# Designing a minibinder for the Oxysterol-binding protein 2 PH domain

The target is the PH domain of human Oxysterol-binding protein 2.

Target sequence: LDSFEGWLLKWTNYLKGYQRRWFVLGNGLLSYYRNQGEMAHTCRGTINLSTAHIDTEDSCGILLTSGARSYHLKASSEVDRQQWITALELAKA

Starting binder sequence: SEEIVRRLIKLMNPEDVEELMKALASEEPVEAIKEMIPEVKKNEKILLKDAIRSGGSASALKMYIKAVEIHKLLKMLLKVIKAENQ

Predicted starting complex, target first:
């Protein structure tokens, strides 16, 4: 599989909380954008999966850690969460 | 109010601190702080649900406890700055 993408909630900060971001997985990188239209311009961030540790939190949560940074993500369902975990683990390998 | 702000700065993310400082420097600091409180309260409730669903994981509890303290300190700050300005 060469790509995987979709909406996830991402923890931003205490005033804004979780915000929806469009996540795109490709070439060992996980990039995220405000929406699909933003992909043509500027991503909000990129996570290098080769150095990332992938954990689960509750039924829908994903915790990515890379160095000193942590990313708390939520999928829309447990099935969606497991699809993301599978894709992330394959991309990391 | 300086002590309350100092405590908030130690707890908040850099982006939250930036918003707090903008609010305090604004023409209407009481209203700006008042507008923050519902958002932190909403996020506190979400983090509580997360902590319960995780069975009290250390990560989830840490996030929740910070939200509770930030919410409390913002309410205290609002009370103090209202007294100072009125």

All structures and binding changes here are computed predictions, unconfirmed by measurement.

## The target's acidic edge and its surroundings

Trial 1. Is the binder's Tyr64Trp swap predicted to be better, worse or a tie?

Result: A tie. Neither aromatic ring at this helix 4 position makes lasting contact with the target. The starting sequence remains the working design.

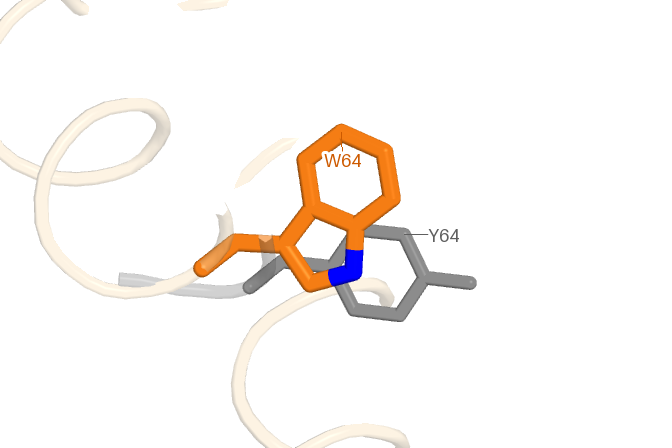
Tyr64Trp, with no target residue near enough to draw; close-ups show old side chains in gray, new ones in orange and target residues in blue. Each close-up shows one of several predicted models, with close polar atoms joined by dashes; the text goes by what most predictions agree on, which may be fewer bonds.

Trial 2. What does Arg53Leu do to predicted affinity?

Result: Nothing meaningful. The helix 3 arginine only grazes the target's Asp58, and leucine loses that touch. Despite their opposite charges, the pair seems to contribute little. Arg53 stays.

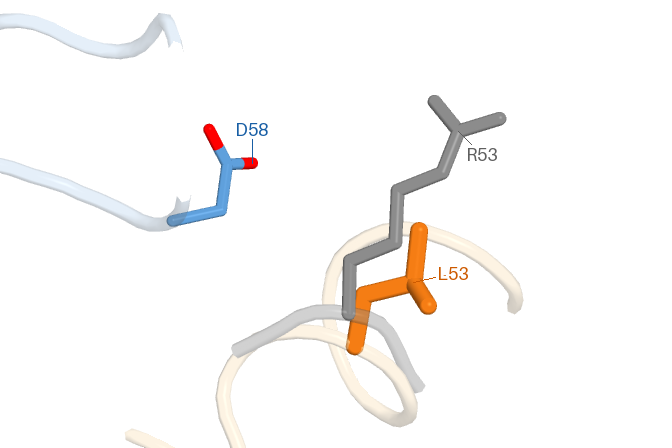
Arg53Leu beside the target's Asp58.

Trial 3. In what direction, if any, does Ala60Tyr move predicted binding?

Result: Upward. Alanine on helix 4 has no steady target contact, whereas tyrosine rests against the target's Glu57 and hydrogen-bonds to it. Two more hydrogen bonds appear, from binder Asp50 to target Tyr18 and from binder Ser57 to target Glu57. A long side chain with a polar tip plausibly suits this acidic edge. Tyr60 joins the working design.

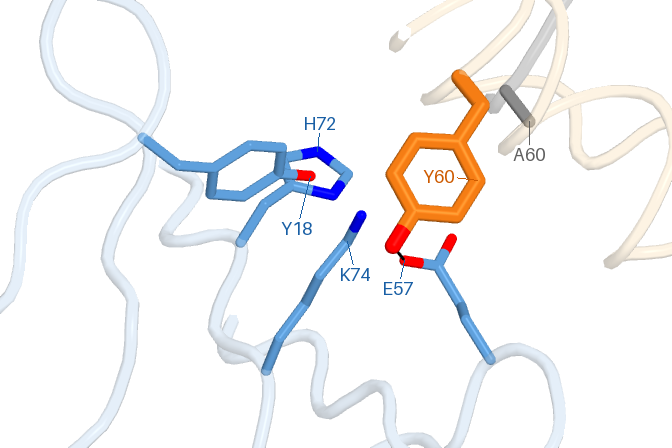
Ala60Tyr with the target's Tyr18, Glu57, His72 and Lys74.

Trial 4. Do Glu2Lys and Ser57Ala together weaken predicted binding?

Result: No, it is about unchanged. Position 2, on helix 1, stays off the target. Alanine at loop position 57 lacks serine's hydroxyl and loses the hydrogen bond to the target's Glu57. That bond appears dispensable, although the swaps could offset each other. Neither is kept.

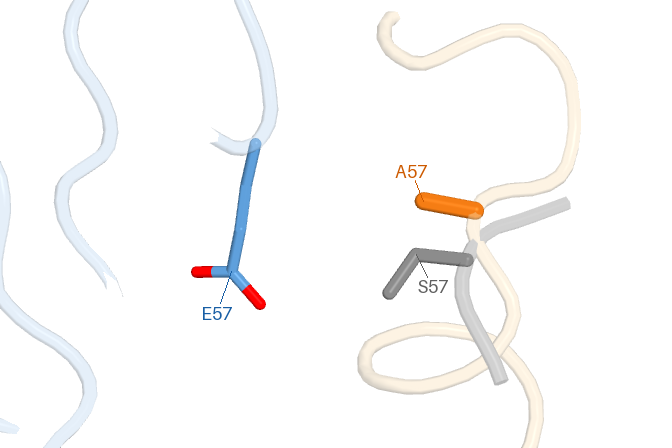
Ser57Ala beside the target's Glu57.

Trial 5. Is the pairing of Tyr60Ile and Met63His predicted to be better, worse or a tie?

Result: Much worse. Both positions lie on helix 4. Isoleucine still leans on the target's Glu57 but cannot supply tyrosine's hydrogen bond. Histidine keeps methionine's contact with target Trp11 and adds hydrogen bonds to Trp11 and Tyr14, but loses the packing against His72. Losing a hydroxyl by the acidic edge could hurt, as could putting a polar ring in an aromatic patch; this trial cannot separate them. Both swaps are dropped.

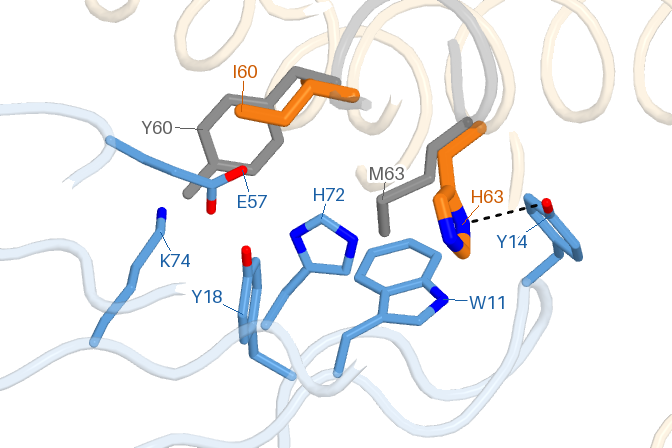
Tyr60Ile and Met63His with the target's Trp11, Tyr14, Tyr18, Glu57, His72 and Lys74.

## The Tyr18 flank and the helices behind it

Trial 6. What does Ala51Val do to predicted affinity?

Result: Raises it. Neither residue at this helix 3 position has steady contact with the target, so the contacts do not explain the gain. Valine might fill space within the binder, but that is conjecture. Val51 is carried forward.

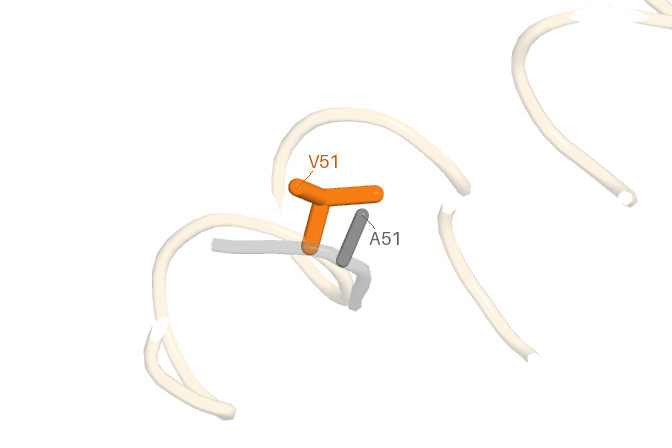
Ala51Val, with no target residue near enough to draw.

Trial 7. Which way, if any, does Ile46Leu move predicted binding?

Result: Downward. Isoleucine on helix 3 lies against the target's Tyr18, and leucine loses this contact. The two are equal in size but branch at different carbons, which suggests that shape matters here. Ile46 stays.

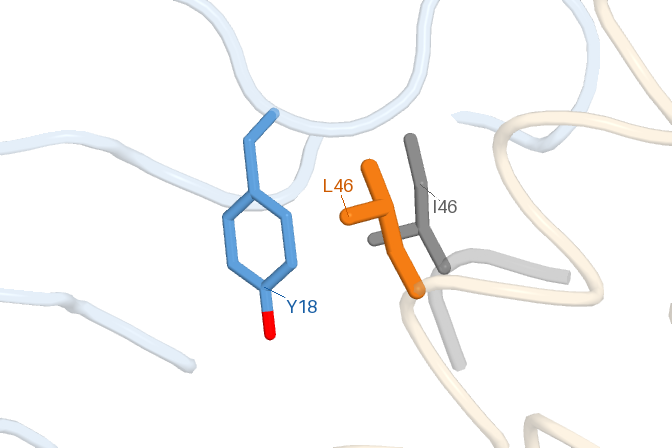
Ile46Leu beside the target's Tyr18.

Trial 8. Does Ile81Val weaken predicted binding?

Result: No, it holds steady. Position 81, near the end of helix 4, makes no lasting target contact with either side chain. The working design keeps isoleucine.

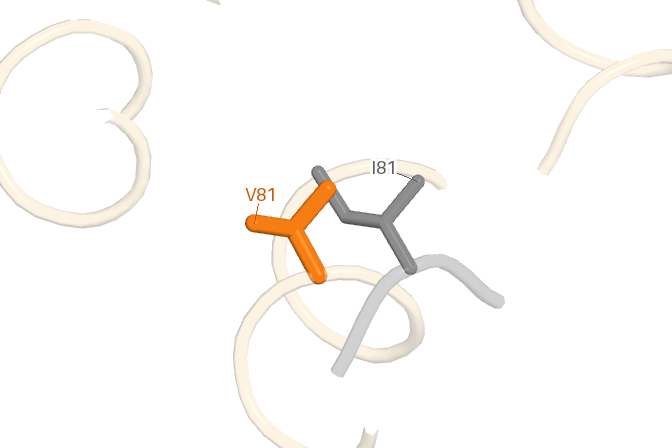
Ile81Val, with no target residue near enough to draw.

## The Leu15 and Glu57 sides of the site

Trial 9. Is Met36Tyr predicted to be better, worse or a tie?

Result: Worse. Both side chains on helix 3 meet the target's Leu15, but the surroundings shift. Binder Met12 gains contact with Leu15, and binder Glu19 forms a salt bridge with target Lys16. Meanwhile, binder Asn43 loses its hydrogen bond to the Leu15 backbone, and the Asn13 residues of the two chains no longer pack together. The rigid ring may disturb a fit that flexible methionine allows. Met36 stays.

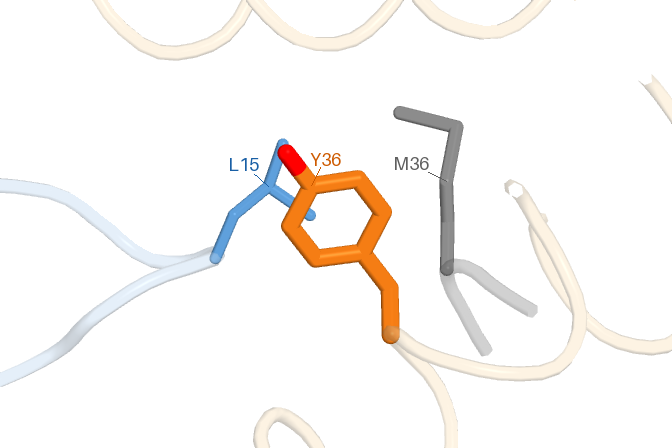
Met36Tyr beside the target's Leu15.

Trial 10. What does Ser59Lys do to predicted affinity?

Result: Lowers it. Serine on helix 4 hydrogen-bonds to the target's Glu57 and His72. Lysine gives up both bonds, instead forming a salt bridge with target Asp55 and lying against target Leu63. The new charge pair apparently cannot replace a small, well-placed hydroxyl. Ser59 stays.

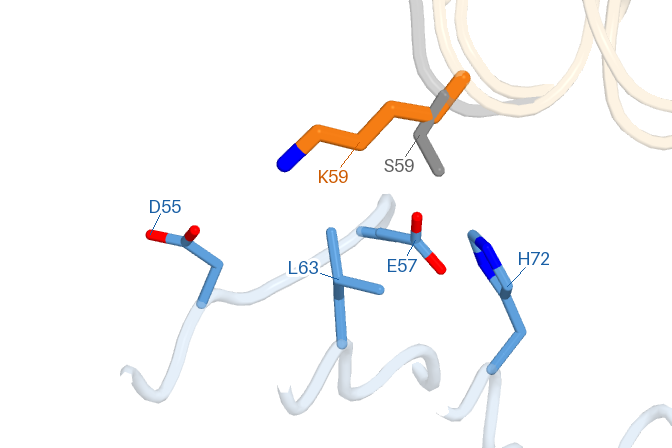
Ser59Lys with the target's Asp55, Glu57, Leu63 and His72.

Trial 11. In what direction, if any, do Glu39Leu and Ser57Lys together move predicted binding?

Result: Upward. On helix 3, glutamate only brushes the target's Tyr14 and Leu15, while leucine settles against Leu15, a natural hydrophobic partner. In the loop, lysine trades serine's hydrogen bond to target Glu57 for one to the backbone of target Thr56, and brings positive charge to an acidic region. Binder Ser54 and Tyr60 also gain packing against target Asp58, and Tyr60 hydrogen-bonds to target Lys74. Neither swap can be credited alone, and both enter the working design.

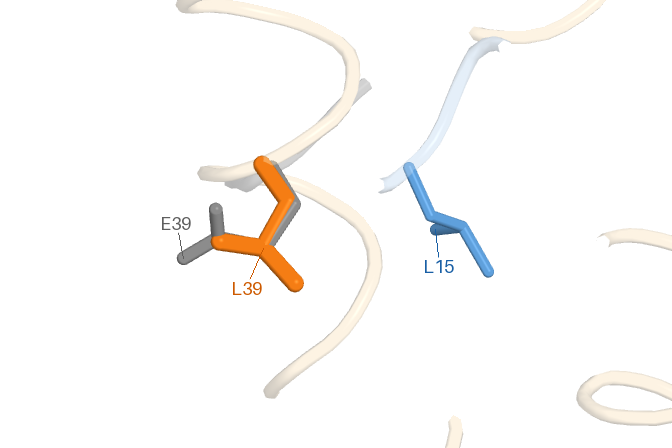
Glu39Leu beside the target's Leu15.

## Around the target's Trp11 and Tyr14

Trial 12. Does Met63Leu weaken predicted binding?

Result: No, it is about the same. Like methionine, leucine on helix 4 nestles against the target's Trp11 and His72, and the backbone hydrogen bond to target Tyr14 survives. Either nonpolar chain seems to suit these rings. Met63 is retained.

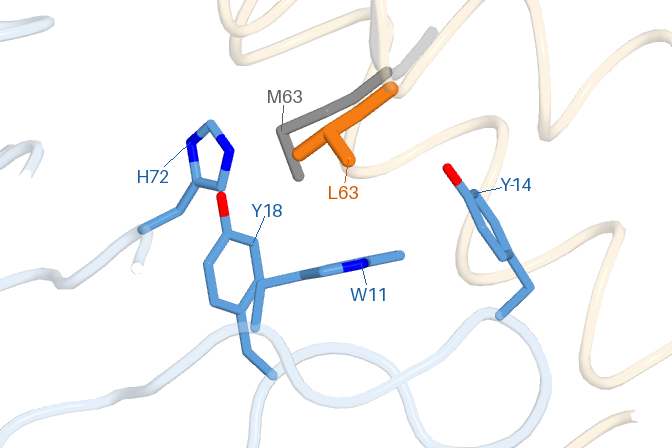
Met63Leu with the target's Trp11, Tyr14, Tyr18 and His72.

Trial 13. Is Ala67Pro predicted to be better, worse or a tie?

Result: Worse. Both residues touch the target's Tyr14, but with proline the backbone of binder Met63 loses its hydrogen bond to that tyrosine. Proline lacks the amide hydrogen that normally bonds to the preceding helical turn, so it probably distorts helix 4. Ala67 stays.

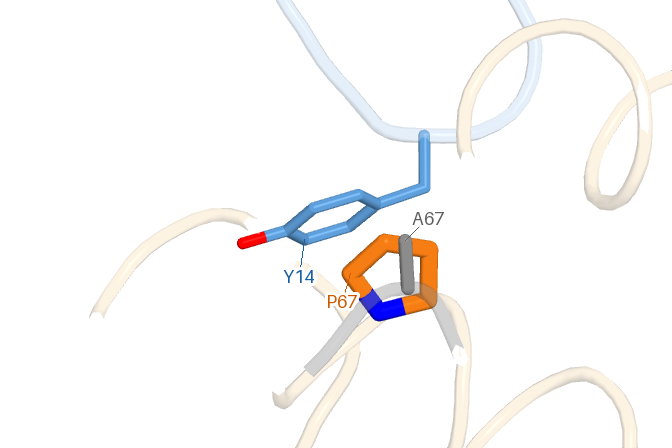
Ala67Pro beside the target's Tyr14.

Trial 14. What do Val40Leu and Ser59Asn together do to predicted affinity?

Result: They lower it. On helix 3, leucine packs against the target's Tyr14 and Leu15, which valine only skims in the working design. On helix 4, asparagine loses serine's hydrogen bond to target Glu57 and sits loosely by Glu57, Leu63 and His72. Binder Ser54 also loses its packing against target Asp58. The decline echoes Ser59Lys, but crowding by Leu40 cannot be excluded. Neither swap is kept.

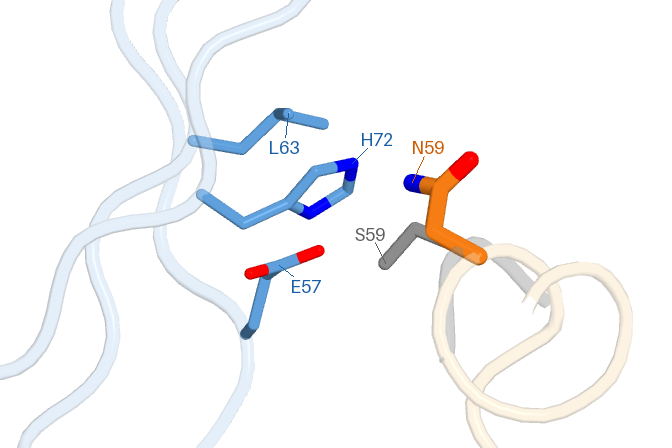
Ser59Asn with the target's Glu57, Leu63 and His72.

## The rim along the target's Asn13 to Leu15

Trial 15. Which way, if any, does Glu15Asn move predicted binding?

Result: It stays put. Glutamate on helix 2 hydrogen-bonds to the target's Asn13, which the shorter asparagine hardly reaches. The bond seems to be worth little, perhaps because water can replace it. Glu15 remains.

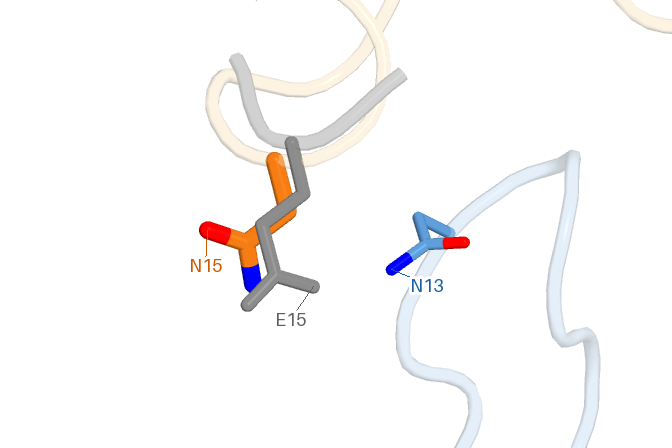
Glu15Asn beside the target's Asn13.

Trial 16. Does Leu11Ala weaken predicted binding?

Result: No, it is essentially unchanged. Both residues on helix 1 make only glancing contact with the target's Tyr14, so there is probably little packing to lose. Leu11 stays.

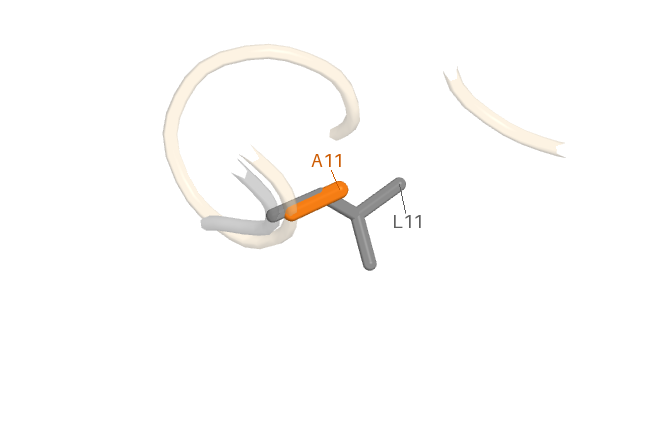
Leu11Ala, with no target residue near enough to draw.

Trial 17. Is Glu19Arg predicted to be better, worse or a tie?

Result: A tie. Both side chains on helix 2 lie against the target's Leu15. Their carbon stems likely make this contact, which would explain why reversing the charge matters so little. Glu19 is retained.

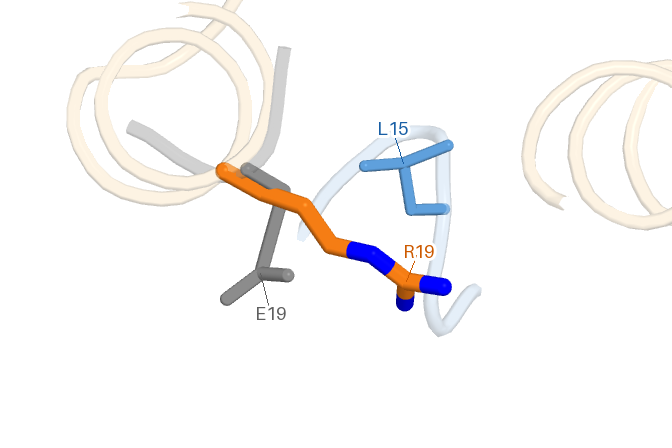
Glu19Arg beside the target's Leu15.

## The whole interface

The best design comes from trial 11 and carries Glu39Leu, Ala51Val, Ser57Lys and Ala60Tyr. It is predicted to bind far better than the starting design, and its interface is modelled with confidence.

Final sequence: SEEIVRRLIKLMNPEDVEELMKALASEEPVEAIKEMIPLVKKNEKILLKDVIRSGGKASYLKMYIKAVEIHKLLKMLLKVIKAENQ

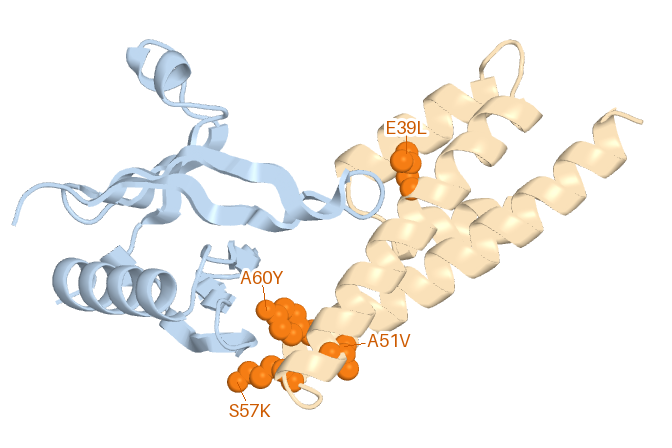
The final complex, with the target in pale blue, the binder in pale orange and side chains that differ from the start as orange spheres.

The predictions favor well-fitted nonpolar side chains over the target's exposed hydrophobic residues. Binder Met36 and Leu39 cover target Leu15, Ile46 meets target Tyr18, and methionine or leucine at 63 rests on target Trp11 and His72. Binder Leu47 also touches Trp11, while Lys66, Ala67 and Ile70 surround target Tyr14. Binder Asp16 and Asn43 hydrogen-bond to the backbone of target Tyr14 and Leu15, and Asp50 forms a salt bridge with target Lys74, though these three are untested by swaps.

At the target's acidic edge, the predictions favor hydroxyl groups: a small serine at binder position 59 for Glu57, and a tyrosine at 60 reaching Glu57, Asp58 and Lys74. They also favor Leu39 and Lys57 as a pair, and Val51 for reasons the contacts leave open. Binder positions 11, 15, 19, 53, 64 and 81 tolerate the swaps tried.

The predictions disfavor tyrosine at binder position 36, leucine at 46, lysine at 59 and proline at 67, along with the pairs Ile60 with His63 and Leu40 with Asn59. Several of these add contacts while displacing others, so a new contact is best weighed against what it costs the existing fit.